Interviewer: How does a nanobody grip a site that mixes oily helix faces, an exposed strand and charged side chains? Ours is on a CoA-binding domain-containing protein, possibly just one domain of it.

The target sequence is MSILVNKFSKIIVQGFTGKEGSFHSKKMISYGTPIIGGVTPGKGGKTHLGKPVFNTVEEAVKKLNANVSIIFVPPMFAYDAIIESIDSGIKIIVCITEGIPISDMLKIKNYINFKKK

The starting nanobody is DVQLVESGGGLVQAGGSLGLSCAASGTINSLNVMGWYRQAPGKQREMVATSSSGGSTNYADSAKGRFTISRDNAKNTVYLQMNSLKPEDTAVYYCNYQSLIIELSDFLYWGQGTQVTVSS

Predicted structure:
């Protein structure tokens, strides 16, 4: 996976301590991608792959000034993860999760349009 | 903006085959999912098959074994080969493009749809 990154990107990973999140984060960190932390509810305060873990995106934004979120949560949780990032002020959301119901994606589209107003 | 141009629909007898194609143009990024959804009269739009730019595919149970999705990333085009068609496959088939990069802009696009009619 190739992600356009500059020195001002402050990237967190949602689903950070999961199987997919760990695998891809390790590769991205070794490539030089500026992963500065992650989010896994219930595991806040821990360290994973040498990076801080938070319970919420809002905490990560407040503590680390995160501006990009990469999402590796299972599809049943992806809607909530995306909404959480939007509500926390994340500018760019890269959602890798496959199998998200189209109805959830439509709700996200509607939510984004509402927030523009 | 992403524009989707669908082709390949039509009338076919039960047991027959059709190939659909959908070309995406405009602001295409390298991280996307393209696929086919369908909607029969009075029913909800349902997923048929999806293909990610990374090569992953997903099929509805009703499509497994009969339909094959493929894509050409260089042409931003997705194809659906439909074999062993049944009357219950009759629907408007919609191409869908989903950007995996959400920048507070539109990330979800639909084609206008192409009718597939399977007669008994």
């Amino acid at each position: 996976m190739s992600i356009l990154v500059n020195k001002f990107s402050k990237i967190i990973v949602q689903g950070f301590t999961g199987k997919e999140g760990s695998f891809h984060s390790k590769k991205m960190i070794s490539y030089g991608t500026p992963i500065i932390g992650g989010v896994t509810p219930g595991k806040g305060g821990k360290t994973h792959l040498g990076k801080p873990v938070f319970n919420t995106v809002e905490e990560a934004v407040k503590k680390l000034n995160a501006n990009v979120s990469i999402i590796f949560v299972p599809p049943m949780f992806a809607y909530d993860a995306i909404i959480e990032s939007i509500d926390s002020g994340i500018k760019i959301i890269v959602c890798i999760t496959e199998g998200i119901p189209i109805s959830d994606m439509l709700k996200i589209k509607n939510y984004i349009n509402f927030k523009k107003k | 903006d992403v524009q989707l141009v669908e082709s390949g629909g039509g009338l076919v007898q039960a047991g027959g085959s059709l190939g659909l194609s959908c070309a995406a143009s405009g602001t295409i990024n390298s991280l996307n999912v393209m696929g086919w959804y369908r909607q029969a009269p009075g029913k909800q739009r349902e997923m048929v098959a999806t293909s990610s730019s990374g090569g992953s595919t997903n099929y509805a149970d009703s499509a497994k074994g009969r339909f094959t999705i493929s894509r050409d990333n260089a042409k931003n085009t997705v194809y659906l080969q439909m074999n062993s068609l049944k009357p219950e496959d009759t629907a408007v088939y919609y191409c869908n493009y989903q950007s995996l990069i959400i920048e507070l802009s539109d990330f979800l696009y639909w084609g206008q749809g192409t009718q597939v009619t399977v007669s008994s």

Designer: It has to reconcile hydrophobic fit, backbone hydrogen bonding and charge. At the start, its CDR3 loop pairs with the target's strand at Ile93 and Cys95 and leans on the helix from Ile102 to Lys116, while CDR2 reaches the target's Glu98. Numbering is sequential along each chain, without an antibody scheme. Every structure and binding outcome here is computed, not measured.

Interviewer: Each candidate makes one change to the incumbent, the best design so far. What about binder Ser105 to Trp, in CDR3?

Designer: The serine only grazes the target's Ile112 and Lys116. Tryptophan is predicted to diminish binding. No reliable bound arrangement emerges, so crowding by the large ring is only a guess.

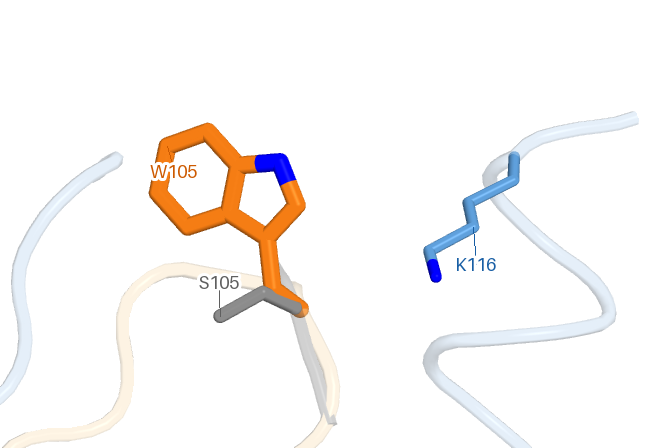
Ser105 to Trp near target Lys116, with the old side chain gray, the new one orange and target residues blue. In every panel, a dashed line is a polar contact in that particular model; the text follows the consensus of the predictions, so the two can differ.

Interviewer: And binder Ile102 to Phe?

Designer: This CDR3 isoleucine rests against the target's Ile82, and its backbone hydrogen-bonds to that of Ile93. The candidate is a poorer predicted binder. Its placement is also uncertain; perhaps a rigid ring fits badly beside the paired strands.

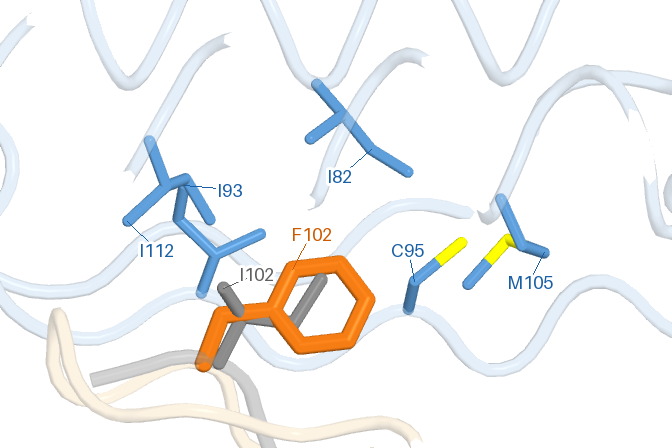
Binder Ile102 to Phe, with target Ile82, Ile93, Cys95, Met105 and Ile112.

Interviewer: What does Asp106 to Glu do in CDR3?

Designer: The aspartate makes glancing contact with the target's Lys109 and Asn113. Predicted binding stays about the same. The longer glutamate lies against Lys109 and forms a salt bridge, but binder Leu108 loses its backbone hydrogen bond to that lysine and its contact with target Met105. The gain and losses may cancel.

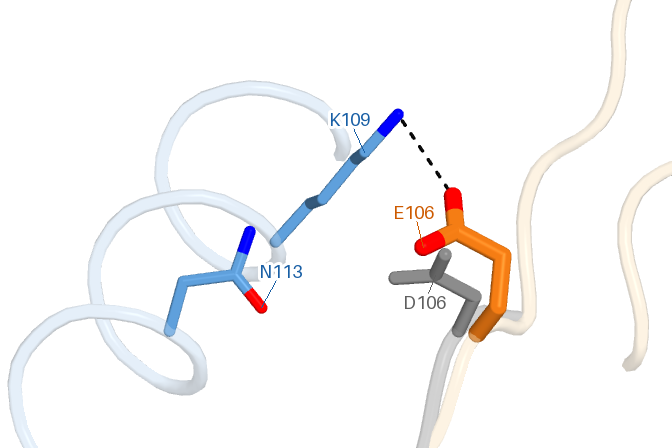
Asp106 to Glu beside target Lys109 and Asn113.

Interviewer: Suppose CDR3 gives up a charge, with Glu103 to Gln?

Designer: The glutamate lies against the target's Ile92. The change makes no appreciable difference to predicted binding. Glutamine keeps that contact, suggesting that the charge contributes little.

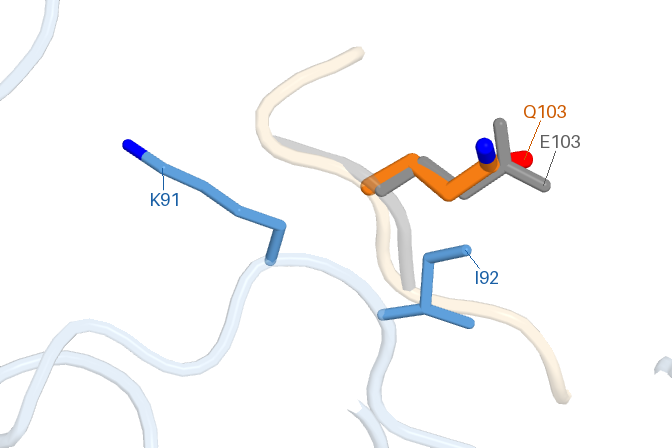
Glu103 to Gln beside target Lys91 and Ile92.

Interviewer: And reversing the charge, Glu103 to Arg?

Designer: Again the starting point is glutamate against the target's Ile92, and again the candidate is predicted to bind about as well. Arginine only brushes target Leu4, Lys91 and Ile92, so even close packing seems dispensable here. The starting design remains the incumbent.

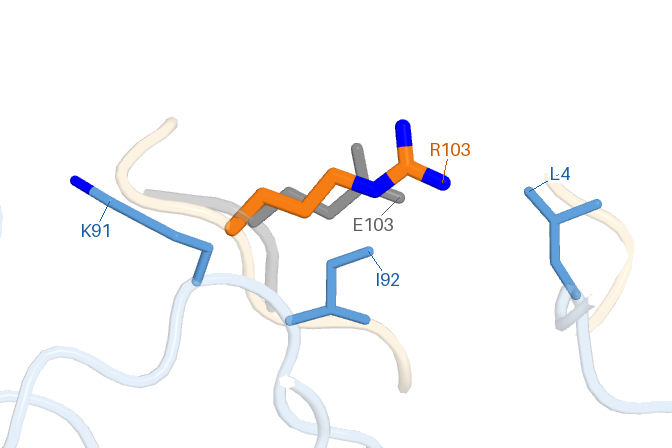
Glu103 to Arg near target Leu4, Lys91 and Ile92.

Interviewer: How about binder Leu108 to Ile?

Designer: This CDR3 leucine contacts the target's Ile102, Met105, Leu106 and Lys109, with a backbone hydrogen bond to the lysine. The change is predicted to boost binding greatly, and the candidate becomes the incumbent. Isoleucine keeps those interactions except with target Ile102, which binder Gln98 now meets. Branching closer to the backbone may suit the helix surface and let neighbors settle, though the contacts hardly explain so large an effect.

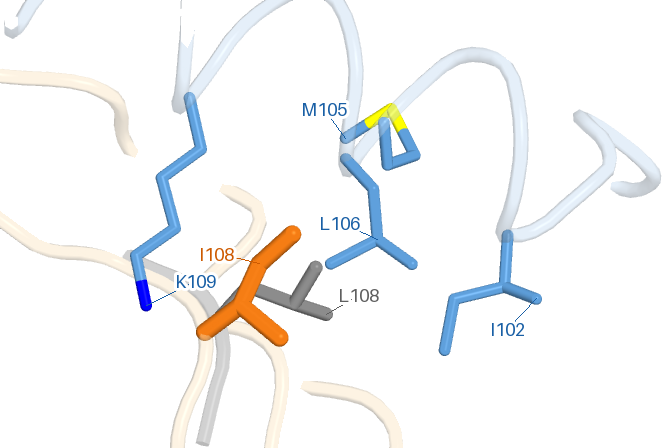
Binder Leu108 to Ile against target Ile102, Met105, Leu106 and Lys109.

Interviewer: Over in CDR2, what comes of Ser52 to Asp?

Designer: The serine is just within reach of the target's Glu98. With aspartate, the nanobody is predicted to bind more weakly than the incumbent. Negative charges now sit close together, and their repulsion probably outweighs a contact gained between binder Ile108 and target Ile102.

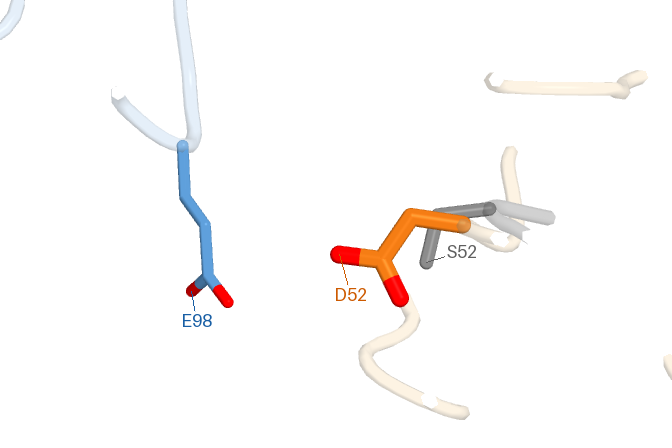
Ser52 to Asp beside target Glu98.

Interviewer: What about binder Ile102 to Met?

Designer: The isoleucine has its contact with target Ile82 and its backbone bond to Ile93. Methionine gives a far poorer predicted binder. It keeps both and adds packing against Ile93, while binder Asp106 meets target Lys109. However, binder Leu104 leaves the target's Ile86 and Ile112, gaining a backbone hydrogen bond to Lys116 instead. Taken with phenylalanine, this suggests that isoleucine's compact shape helps seat the loop.

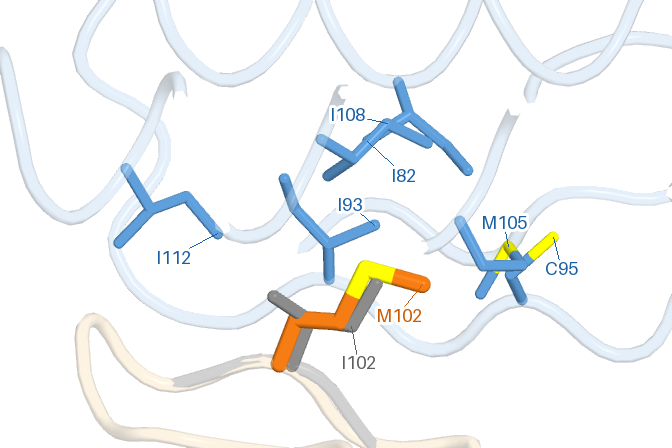
Binder Ile102 to Met among target Ile82, Ile93, Cys95, Met105, Ile108 and Ile112.

Interviewer: In CDR1, how does Leu31 to Phe fare?

Designer: In the incumbent, the leucine skims the target's Val94 and Ile96. The change is predicted to diminish binding. The ring lies against target Met1, and binder Glu103 regains contact with target Ile92. Those added contacts don't account for the decline.

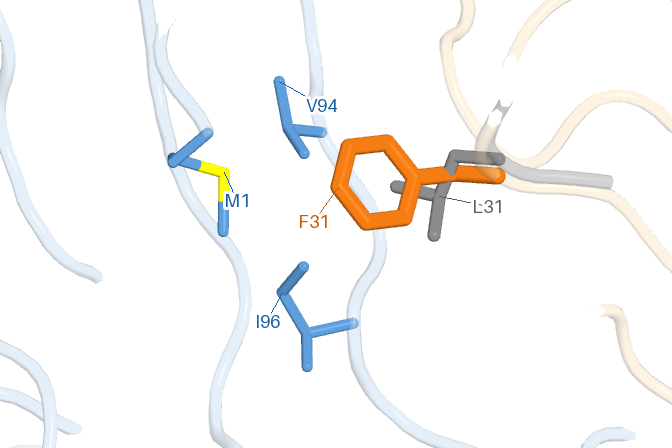
Leu31 to Phe near target Met1, Val94 and Ile96.

Interviewer: And Gly54 to Arg, in CDR2?

Designer: The glycine has no consistent contact with the target. This candidate is predicted to bind more tightly and takes over as incumbent, carrying Ile108 with it. Arginine hydrogen-bonds to the backbone of target Ile96 and forms a salt bridge with Glu98. Its reach and positive charge plausibly suit that acidic loop. Elsewhere, binder Glu103 settles against target Ile92, while binder Ile102 loses touch with target Ile82.

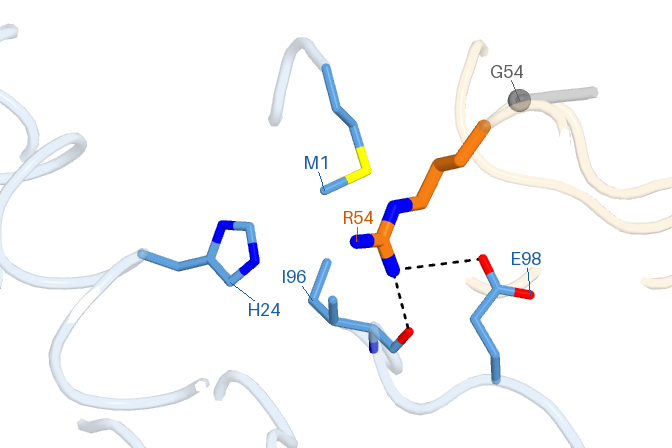
Gly54 to Arg with target Met1, His24, Ile96 and Glu98.

Interviewer: What if CDR3 loses a side chain, with Leu100 to Gly?

Designer: The leucine's backbone hydrogen-bonds to the backbone of target Cys95. Predicted binding is essentially unchanged. Glycine makes the same bond, and binder Ile102 recovers its contact with target Ile82. The main chain appears to do the work here. The incumbent keeps leucine.

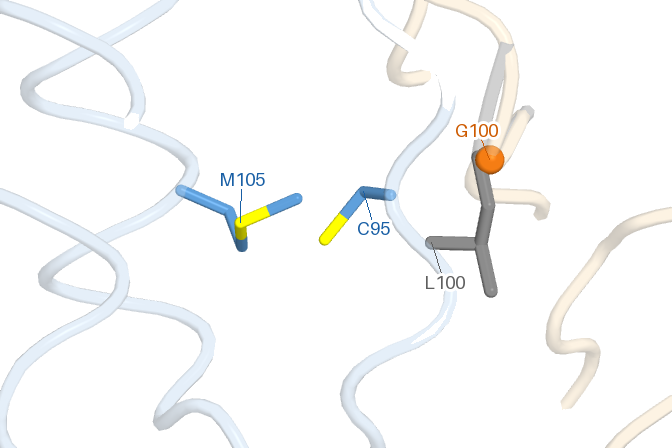
Leu100 to Gly beside target Cys95 and Met105.

Interviewer: How does Glu103 to Arg behave in this incumbent?

Designer: The glutamate rests on the target's Ile92, and the candidate is neither a better nor a poorer predicted binder. This time arginine keeps close contact with Ile92. Acidic, neutral and basic side chains all seem acceptable, so glutamate stays.

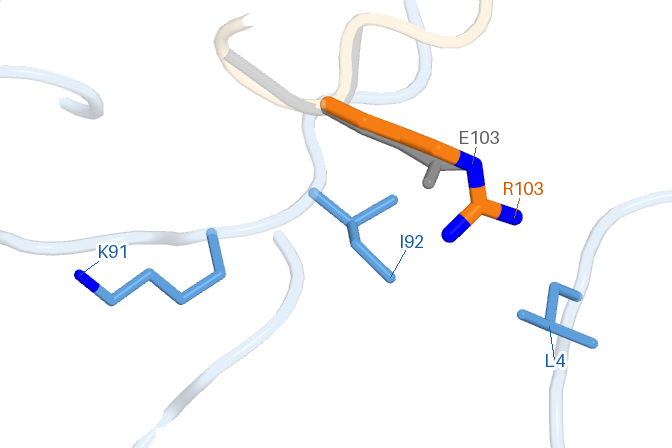
Glu103 to Arg in the Arg54 design, near target Leu4, Lys91 and Ile92.

Interviewer: What about Leu104 to Phe?

Designer: This CDR3 leucine nestles against the target's Ile86 and Ile112. Predicted binding holds roughly level. Phenylalanine reaches the same residues, and binder Ile101 picks up target Leu4. The patch apparently accepts either hydrophobic shape, and the change is not kept.

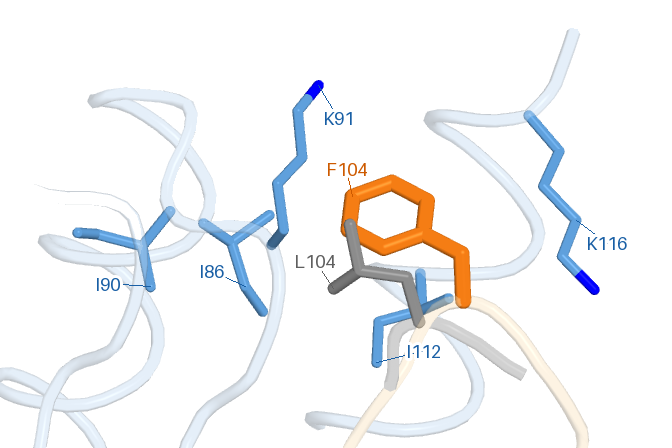
Leu104 to Phe among target Ile86, Ile90, Lys91, Ile112 and Lys116.

Interviewer: And taking binder Ile108 back to Leu?

Designer: The isoleucine sits against the target's Met105, Leu106 and Lys109. The reversal is predicted to diminish binding sharply. Leucine trades Lys109 for target Ile102, and binder Gln98 loses its hold on that residue, although binder Ile102 regains target Ile82. The comparison now agrees in both directions, supporting the idea that branching shape matters even between side chains of equal size.

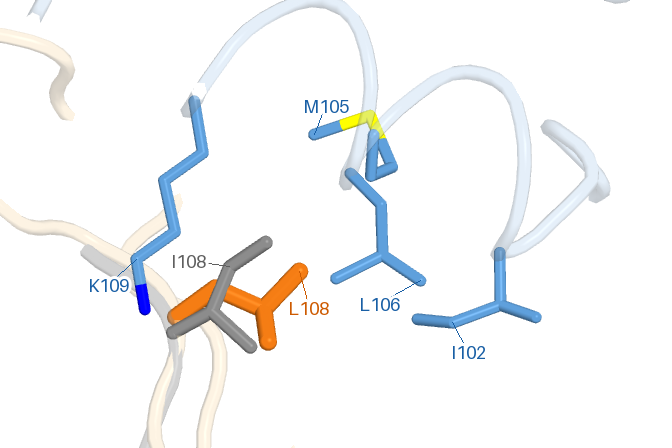
Binder Ile108 to Leu against target Ile102, Met105, Leu106 and Lys109.

Interviewer: What does binder Ser105 to Thr do?

Designer: The serine lightly touches the target's Ile112 and Lys116. The candidate is predicted to bind much as the incumbent does. Threonine is just as peripheral, and binder Ile102 again meets target Ile82. An extra methyl seems tolerable where tryptophan's bulk may not be. Serine stays.

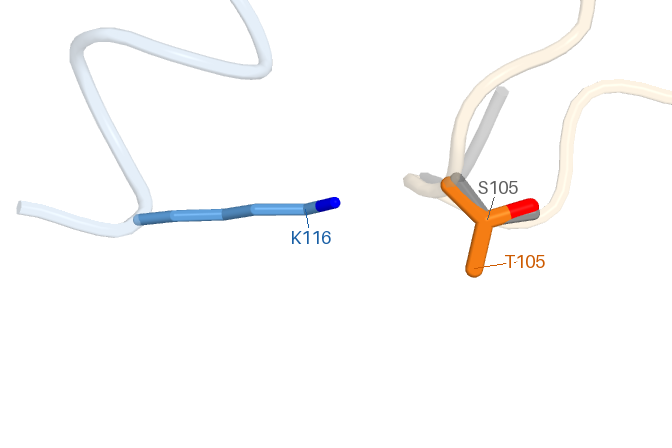
Ser105 to Thr near target Lys116.

Interviewer: In CDR2, what about Ser52 to Tyr?

Designer: In this incumbent, the serine hydrogen-bonds to the target's Glu98. Tyrosine makes a better predicted binder, which becomes the incumbent. It lies against Glu98 and hydrogen-bonds to the backbone of target Gly99, while binder Ile101 gains contact with target Leu4. A neutral ring with a hydroxyl probably offers both surface and a polar partner, without the repulsion that aspartate brings.

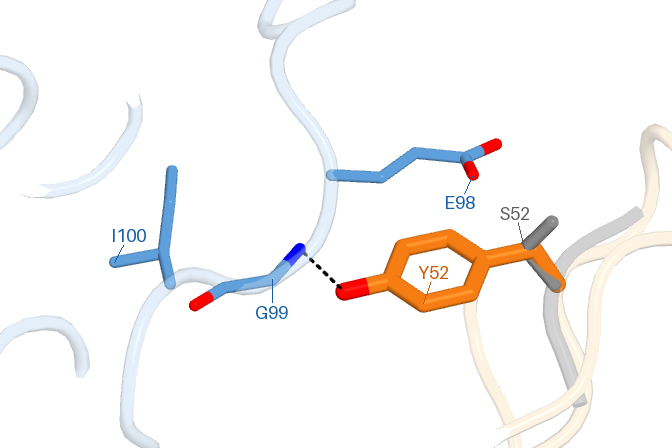
Ser52 to Tyr beside target Glu98, Gly99 and Ile100.

Interviewer: And Phe107 to Val, in CDR3?

Designer: The ring spans the target's Met105, Ile108, Lys109 and Ile112. With valine, the nanobody is predicted to bind far more weakly. Of those partners only Lys109 remains, and binder Leu100 and Leu104 lose their packing against target Cys95 and Ile86, respectively. Binder Asp106 gains a salt bridge to Lys109 and binder Ile102 meets target Ile82, but these apparently cannot replace a large hydrophobic anchor.

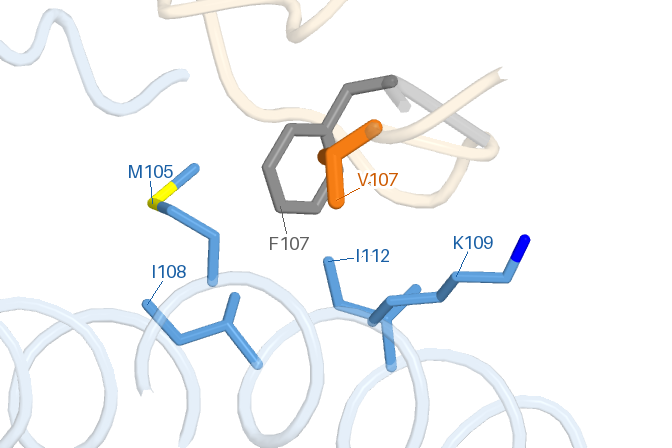
Phe107 to Val against target Met105, Ile108, Lys109 and Ile112.

Interviewer: Which design comes out best overall?

Designer: The one combining Leu108 to Ile, Gly54 to Arg and Ser52 to Tyr. It is a far better predicted binder than the start, with a confidently modelled interface.

Its sequence is DVQLVESGGGLVQAGGSLGLSCAASGTINSLNVMGWYRQAPGKQREMVATSYSRGSTNYADSAKGRFTISRDNAKNTVYLQMNSLKPEDTAVYYCNYQSLIIELSDFIYWGQGTQVTVSS

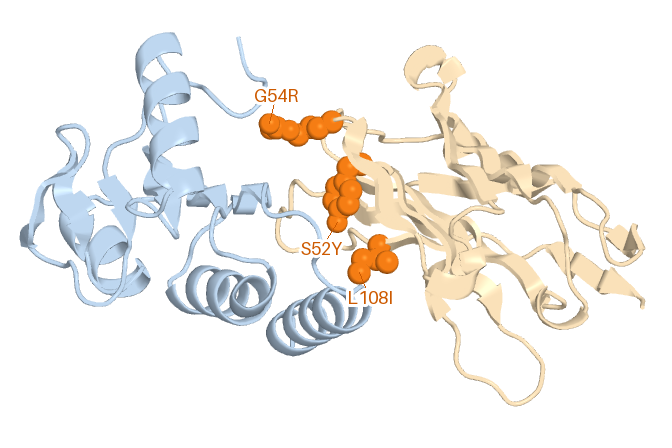
The whole final complex, with the target pale blue, the binder pale orange and side chains that differ from the start as orange spheres.

Interviewer: So what does this target want from a binder?

Designer: The predictions favor a well-fitted hydrophobic CDR3. Against the target's helices, that means a large ring at binder position 107, isoleucine at 108, and leucine or phenylalanine at 104. Binder Tyr37, Gln98 and Trp110 gather around the target's Ile102, though no candidate tests them. Along the target's strand, binder positions 100 and 102 supply backbone hydrogen bonds; the first can do without a side chain, while the second prefers isoleucine. Position 103 tolerates either charge.

Near the target's Glu98, the predictions favor tyrosine at binder position 52 and arginine at 54, alongside the hydrogen bond from Ser56. Arginine's role is less certain, since its contacts are not among the steady ones in the final model. They argue against an acid at binder position 52, phenylalanine at 31, phenylalanine or methionine at 102, tryptophan at 105, a small side chain like valine at 107, and leucine at 108.